# Substitutions in a minibinder against 7,8-dihydroneopterin aldolase

An arginine in a proline-containing loop marks this site on 7,8-dihydroneopterin aldolase, a folate biosynthesis enzyme, here from Alphaproteobacteria. An 86-residue minibinder faces that loop and a nearby helix with its own helices 1 and 4. All structures and binding outcomes here are computed, not measured in a laboratory.

Target sequence: MKTEIIIRNLRIHGYHGLKEAEKALGQIFEVDITCDMHTDVPPRDVMEDTVCYGEICDLVVSVSENEVFNLIETLAERIASAIFASFPPIQKVRVEIRKPRAPIRHIVNHVGIAIERDRHG

Starting binder: GLLDRAEKVIKILAKELEKLTGKKGIYDDFVKKLDKAKTKQDYKDILEDVLDQLEEYAEDNPNADARSIAFNLDAGQYHLDELNAN

The two are predicted to dock like this:
Amino acid sequence: MKTEIIIRNLRIHGYHGLKEAEKALGQIFEVDITCDMHTDVPPRDVMEDTVCYGEICDLVVSVSENEVFNLIETLAERIASAIFASFPPIQKVRVEIRKPRAPIRHIVNHVGIAIERDRHG
Amino acid sequence: GLLDRAEKVIKILAKELEKLTGKKGIYDDFVKKLDKAKTKQDYKDILEDVLDQLEEYAEDNPNADARSIAFNLDAGQYHLDELNAN
């Protein structure tokens, strides 16, 4: 069966962005992640057949803390690549990153991007 | 470190406050306060001061640059919380 591991609204502080205020002050980013993997039917109810979503969250935080990007598309791509490298069972990753406090003159709830990556393609 | 980051944040917020209000001397006044700062509590007090002034400006000017002001208030509050936690 296809199993989705779901992380919604992981809040991280980071310095990503093109604007000088973003680079200097940082902001909160909201991150959604969906990871697809295959599981046997019926599932064996054992931890080695899945991936810990807490470890995925830790990895996302680490990627954001270890490098600063101009574009959140680049952050999202780096997160997807890191997930594939660290968790072999994952075959597909969707990453959405939102800026709820983006310093733009328009009135919006947030701006953001989403990417979707297959492991091999 | 933590205090160097706080000083940079205070200077940026003071410059933004000066741009928003059009009042000269705000940035220089905060720089003078930072030159006299000796303790972590001094930096906390100065950061609280610039955030309070930015918040008062936002309350008095509800139609001005709401998204930029919200960004600066949230960003400044994050750094104040970091000073309080450490």
């Amino acid at each position: 069966m296809k199993t989705e591991i779901i992380i919604r609204n992981l809040r991280i502080h980071g310095y990503h962005g093109l604007k000088e205020a973003e680079k200097a002050l940082g902001q909160i980013f909201e991150v959604d992640i969906t990871c697809d993997m295959h599981t046997d039917v019926p599932p064996r109810d054992v931890m080695e057949d899945t991936v810990c979503y807490g470890e995925i969250c830790d990895l996302v935080v680490s990627v954001s803390e270890n490098e600063v990007f101009n574009l959140i598309e680049t952050l999202a791509e780096r997160i997807a690549s890191a997930i594939f490298a660290s968790f072999p069972p994952i075959q597909k990753v969707r990453v959405e990153i939102r800026k709820p406090r983006a310093p733009i003159r328009h009135i919006v709830n947030h701006v953001g991007i989403a990417i979707e990556r297959d492991r091999h393609g | 470190g933590l205090l160097d980051r706080a000083e940079k944040v205070i200077k940026i917020l003071a410059k933004e406050l000066e741009k928003l209000t059009g009042k000269k001397g705000i940035y220089d006044d905060f720089v003078k306060k930072l030159d006299k700062a000796k303790t972590k509590q001094d930096y906390k007090d100065i950061l609280e001061d610039v955030l309070d002034q930015l918040e008062e400006y936002a309350e008095d000017n509800p139609n001005a640059d709401a998204r930029s002001i919200a960004f600066n208030l949230d960003a400044g509050q994050y750094h104040l919380d970091e000073l309080n936690a450490n």

Each round substitutes binder residues in the parent, meaning the best design so far, and compares the variant with it.

## Round 1: D74E

Q: Does D74E compromise recognition of the target?

A: No, predicted recognition is essentially unaffected. On helix 4, D74 rests against target R101 and forms a salt bridge with it. The longer glutamate does both too, and binder H79 gains contact with target Y15. The parent keeps D74.

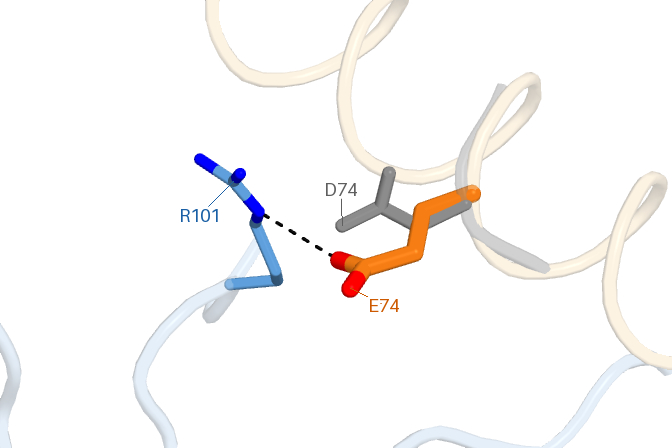
D74E beside target R101, with the old side chain gray, the new one orange and the target blue. The close-ups each come from a single predicted structure, whose polar contacts are dashed; only those that persist from model to model count as bonds in the text.

## Round 2: D74K

Q: Would D74K hurt how this binder sticks to the target?

A: Yes, it's predicted to hurt. The variant cannot be placed reliably, but lysine presumably turns the attraction to target R101 into repulsion. D74 stays.

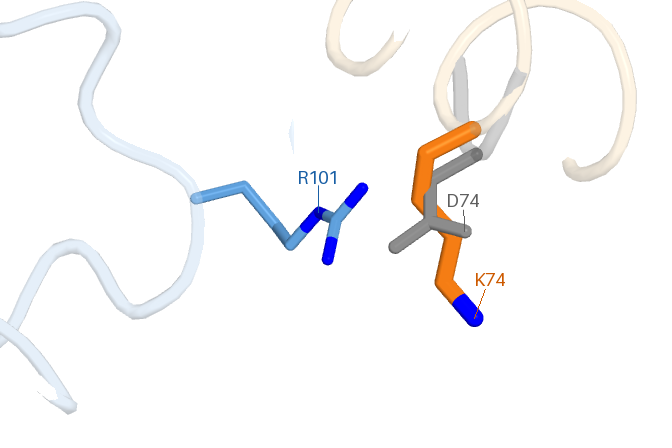
D74K beside target R101.

## Round 3: L13K

Q: Does the L13K variant still hold onto the target as well as before?

A: No, its predicted hold is far weaker. L13 on helix 1 only grazes target L25, yet the lysine variant has no dependable bound structure. A charge here may disturb the binder's own hydrophobic packing. L13 stays.

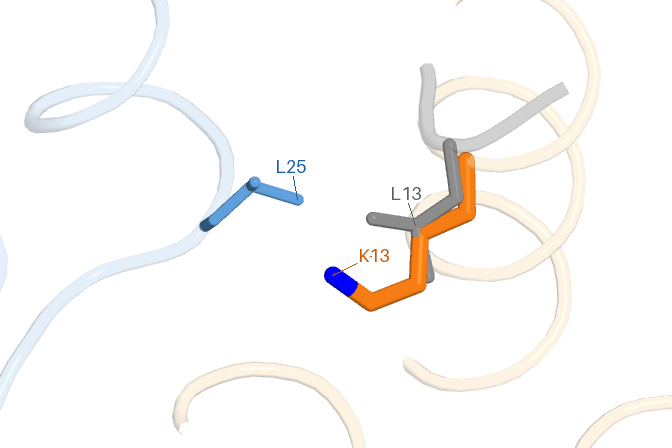
L13K near target L25.

## Round 4: F71L

Q: Does F71L damage binding to the target?

A: It does; predicted binding suffers. From helix 4, F71 nestles among target A21, E22, L25, Q27, R101 and P103. Leucine's placement is uncertain, but it is probably too small to span the target's helix and loop. F71 stays.

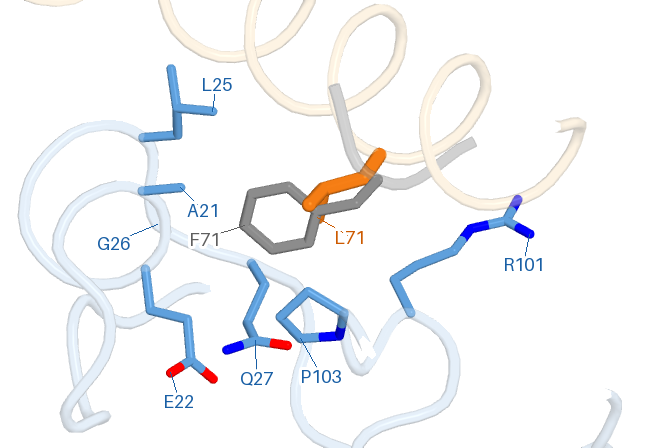
F71L among target A21, E22, L25, Q27, R101 and P103.

## Round 5: A66P

Q: Does A66P undermine what the parent already does well?

A: No, it is predicted to keep pace. Neither residue makes lasting contact with the target, and position 66 lies at the start of helix 4, where proline is often tolerated. The parent keeps A66.

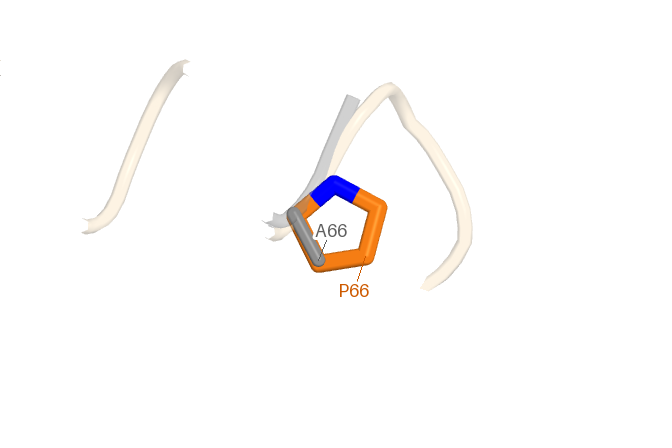
A66P, with no target residue near enough to draw.

## Round 6: R67Q

Q: Does R67Q compromise recognition of the target?

A: No, predicted recognition improves. R67 on helix 4 hydrogen-bonds to the backbone of target P100 and A102, but presses against the like-charged target R101. Neutral glutamine keeps the A102 bond and leans on target I104, while binder H79 meets target Y15. Relief of repulsion is a likely explanation. R67Q joins the parent.

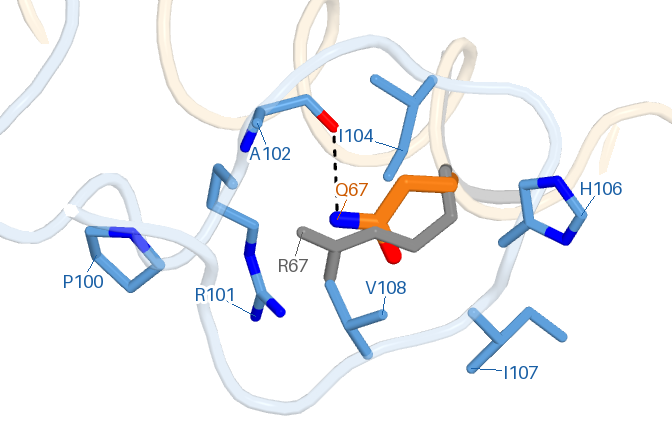
R67Q beside target P100, R101, A102 and I104.

## Round 7: V9L and F71V

Q: Would V9L with F71V hurt how the binder sticks?

A: Yes, the pair is predicted to hurt badly. In the parent, V9 on helix 1 and F71 both lie against target L25, whereas the variant yields no trustworthy arrangement. Either substitution could be responsible, and neither is kept.

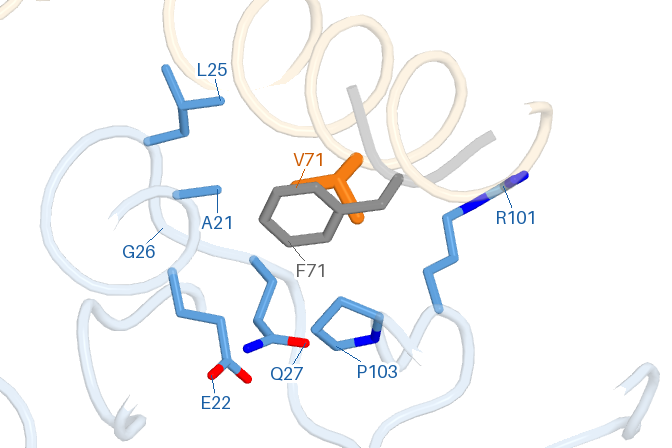
F71V among target A21, E22, L25, Q27 and P103.

## Round 8: Q67F and H79I

Q: Does the variant with Q67F and H79I hold on as well as the parent?

A: No, it is expected to hold less well. F67 touches target A102 and P103 but lacks glutamine's hydrogen bond. On helix 4, I79 gives up histidine's contact with target Y15 and its bond to the target L25 backbone. Binder R5 and K8 also lose contacts, though binder Y78 reaches target I28. The missing hydrogen bonds may matter, but the two effects cannot be separated. The parent stands.

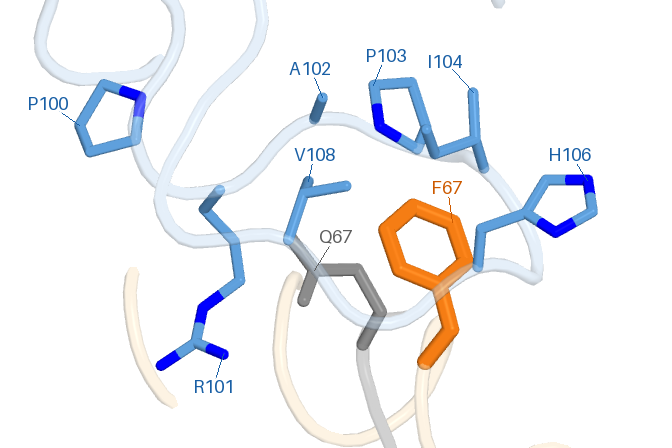
Q67F beside target A102, P103 and I104.

## Round 9: I12V and Q67M

Q: Do I12V and Q67M together damage binding?

A: They don't; computed binding is stable. On helix 1, V12 touches target A24 and L25 as isoleucine does. M67 trades the bond to target A102 and contact with I104 for packing against target R101 and I107, and binder H79 leaves target Y15. The effects could be small or could cancel. Neither substitution is kept.

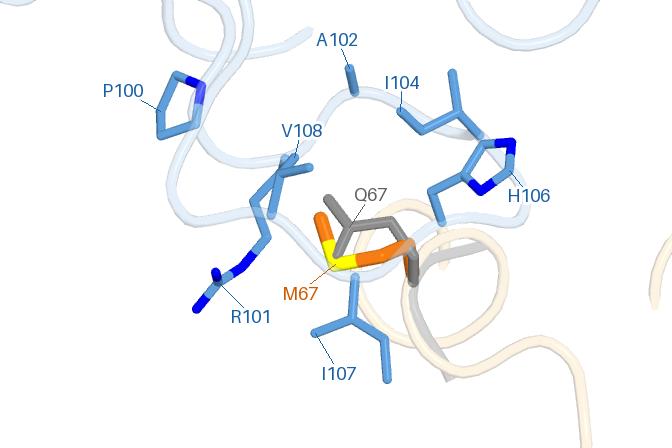
Q67M beside target R101, A102, I104 and I107.

## Round 10: F71V

Q: Does F71V alone undermine what the parent does well?

A: Yes, it severely undermines predicted binding, and the ring's broad contacts give way to an uncertain placement. F71V is therefore enough to account for the loss in round 7. Valine, small and poorly suited to helices, probably leaves a gap. F71 stays.

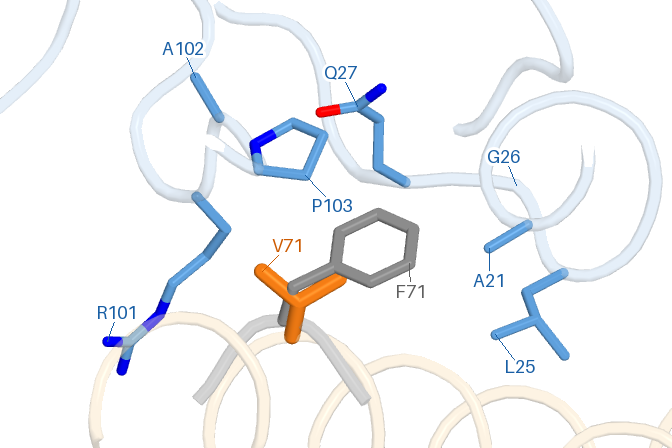
F71V among target A21, L25, Q27 and P103.

## Round 11: F71W

Q: Does F71W compromise recognition of the target?

A: Yes, predicted recognition is compromised. Tryptophan retains phenylalanine's partners and adds packing and a backbone hydrogen bond with target R101. However, binder K8 loses target A24, and binder Q67 loses target I104. The larger ring may nudge the surrounding surfaces apart. F71 stays.

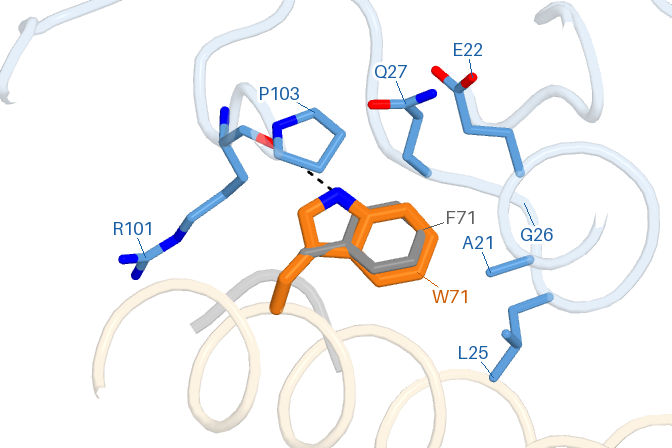
F71W among target A21, E22, L25, Q27, R101 and P103.

## Round 12: D74E

Q: With Q67 in place, would D74E hurt how the binder sticks?

A: No, no real effect is predicted. Either acid pairs with target R101, and binder I12 picks up target A21 without evident benefit. Charge seems to matter more than length here. The parent keeps D74.

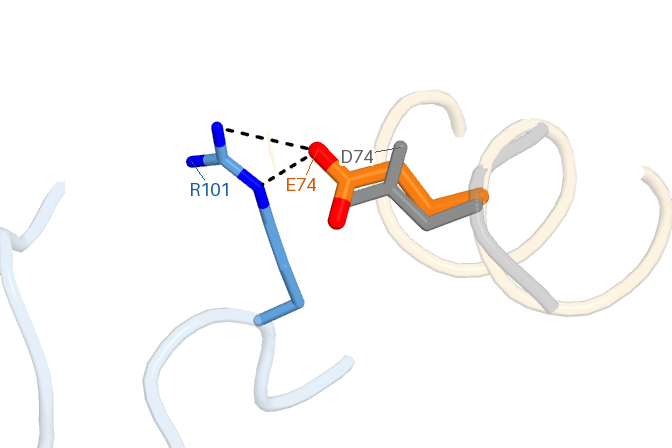
D74E next to target R101.

## Round 13: Q67N

Q: Does the Q67N variant still hold on as well as before?

A: No, its modelled hold is weaker. The shorter amide bonds to the backbone of target I104 and H106 instead of A102, and no longer packs against I104. Binder H79 also loses target Y15. Neutrality alone seems insufficient, with glutamine's reach probably suiting this loop better. Q67 stays.

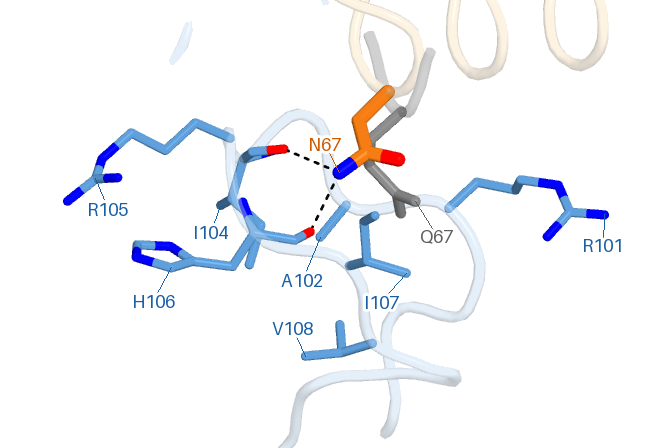
Q67N beside target A102, I104 and H106.

## Round 14: I12V

Q: Does I12V on its own damage binding?

A: It doesn't; predicted binding improves. Isoleucine touches target A24 and L25, while valine keeps only L25, so the contacts do not explain the gain. The result suggests that Q67M offsets this benefit in round 9. I12V joins the parent.

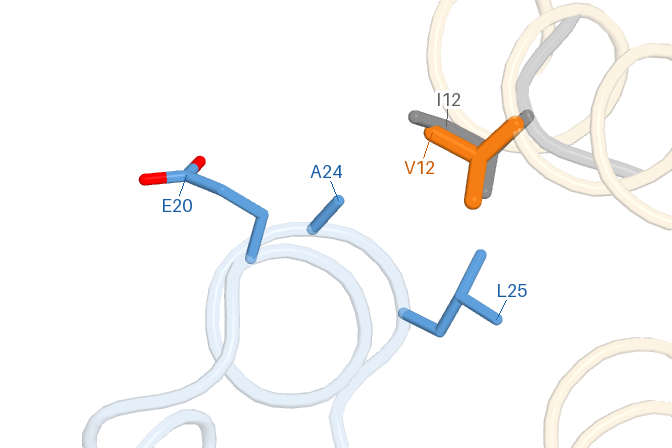
I12V near target E20, A24 and L25.

## Round 15: A75G

Q: Does A75G undermine what the parent does well?

A: No, it is predicted to build on it. A75 on helix 4 sits against target L25, which glycine hardly reaches. Meanwhile, binder R5 gains a hydrogen bond to the target K23 backbone, and binder V12 meets target E20 and A21. Removing the methyl group may let the target's helix settle closer, outweighing glycine's usual cost to helix stability. A75G is carried forward.

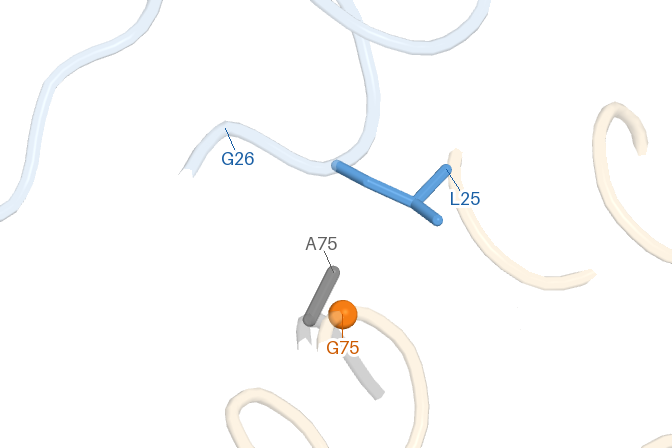
A75G facing target L25 and G26.

## Round 16: D65N and N72Y

Q: Do D65N and N72Y compromise recognition?

A: No, computed recognition improves. D65, in a binder loop, brushes target R105, while N65 has no persistent partner. On helix 4, both N72 and Y72 merely skim target A21 and L25. Binder L13 now packs against target L25, but the contacts explain little else, and neither substitution can take sole credit. Both join the parent.

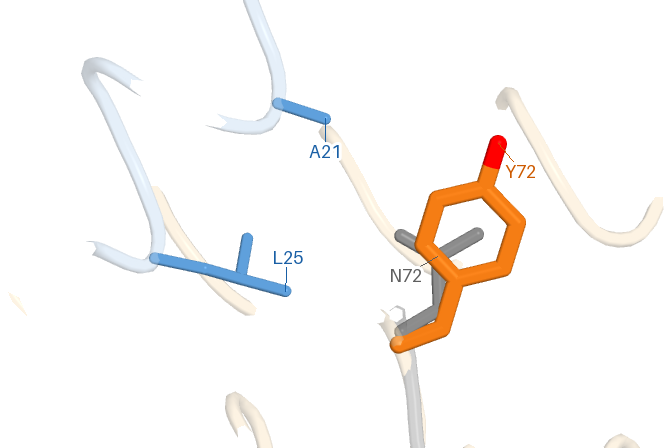
N72Y near target A21 and L25.

## Round 17: Y72T

Q: Would Y72T hurt how the binder sticks?

A: Yes, it's expected to hurt. Threonine keeps a faint contact with target L25 and loses the one with A21, which explains little. Its branched side chain may suit the helix poorly. Y72 stays, though this comparison does not show that tyrosine beats the original asparagine.

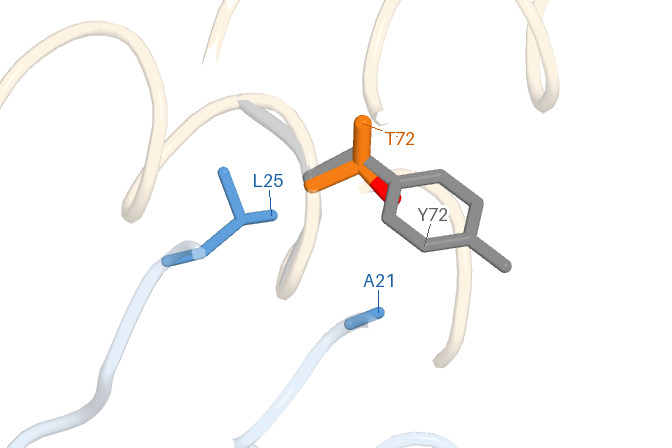
Y72T near target A21 and L25.

## Round 18: Y78I

Q: Does the Y78I variant still hold on as well as before?

A: No, it is predicted to hold far less well. Y78 on helix 4 lies against H13 on a target strand, whereas isoleucine finds no stable partner. A new hydrogen bond from binder S68 to the target I104 backbone does not make up the loss. Reaching the histidine probably takes tyrosine's long, flat side chain. Y78 stays.

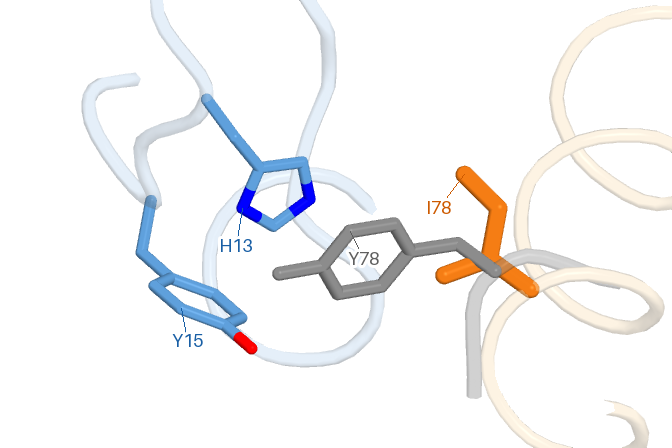
Y78I near target H13 and Y15.

## The best design

The round 16 variant ranks highest, with predicted binding far better than the starting binder's. It carries I12V, D65N, R67Q, N72Y and A75G.

Final binder: GLLDRAEKVIKVLAKELEKLTGKKGIYDDFVKKLDKAKTKQDYKDILEDVLDQLEEYAEDNPNANAQSIAFYLDGGQYHLDELNAN

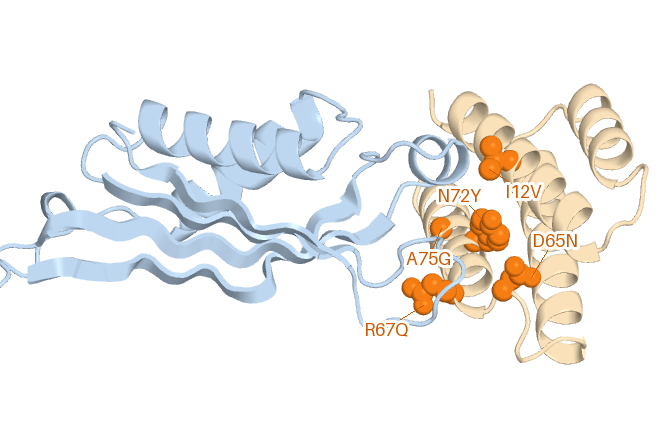
The final complex, with the target pale blue, the binder pale orange and side chains that differ from the start as orange spheres.

## What this target wants

The predictions favor a hydrophobic cradle for target L25, built from binder V9, V12, L13 and F71, with glycine at 75 apparently making room. Phenylalanine at 71 spans the target's helix and loop, and outranks leucine, valine and tryptophan.

At the loop bearing target R101, they favor either acid at binder position 74 and glutamine at 67, neutral and long enough to bond to the target A102 backbone. Farther along helix 4, they favor tyrosine at 78 against target H13. Binder H79 supplies a hydrogen bond to the target L25 backbone, though its value is not tested alone. Binder N65 and Y72 are favored as a pair.

The predictions argue against a positive charge at binder positions 13, 67 or 74, a shorter amide at 67, threonine at 72, and replacing the rings at 71 or 78 with smaller aliphatic side chains.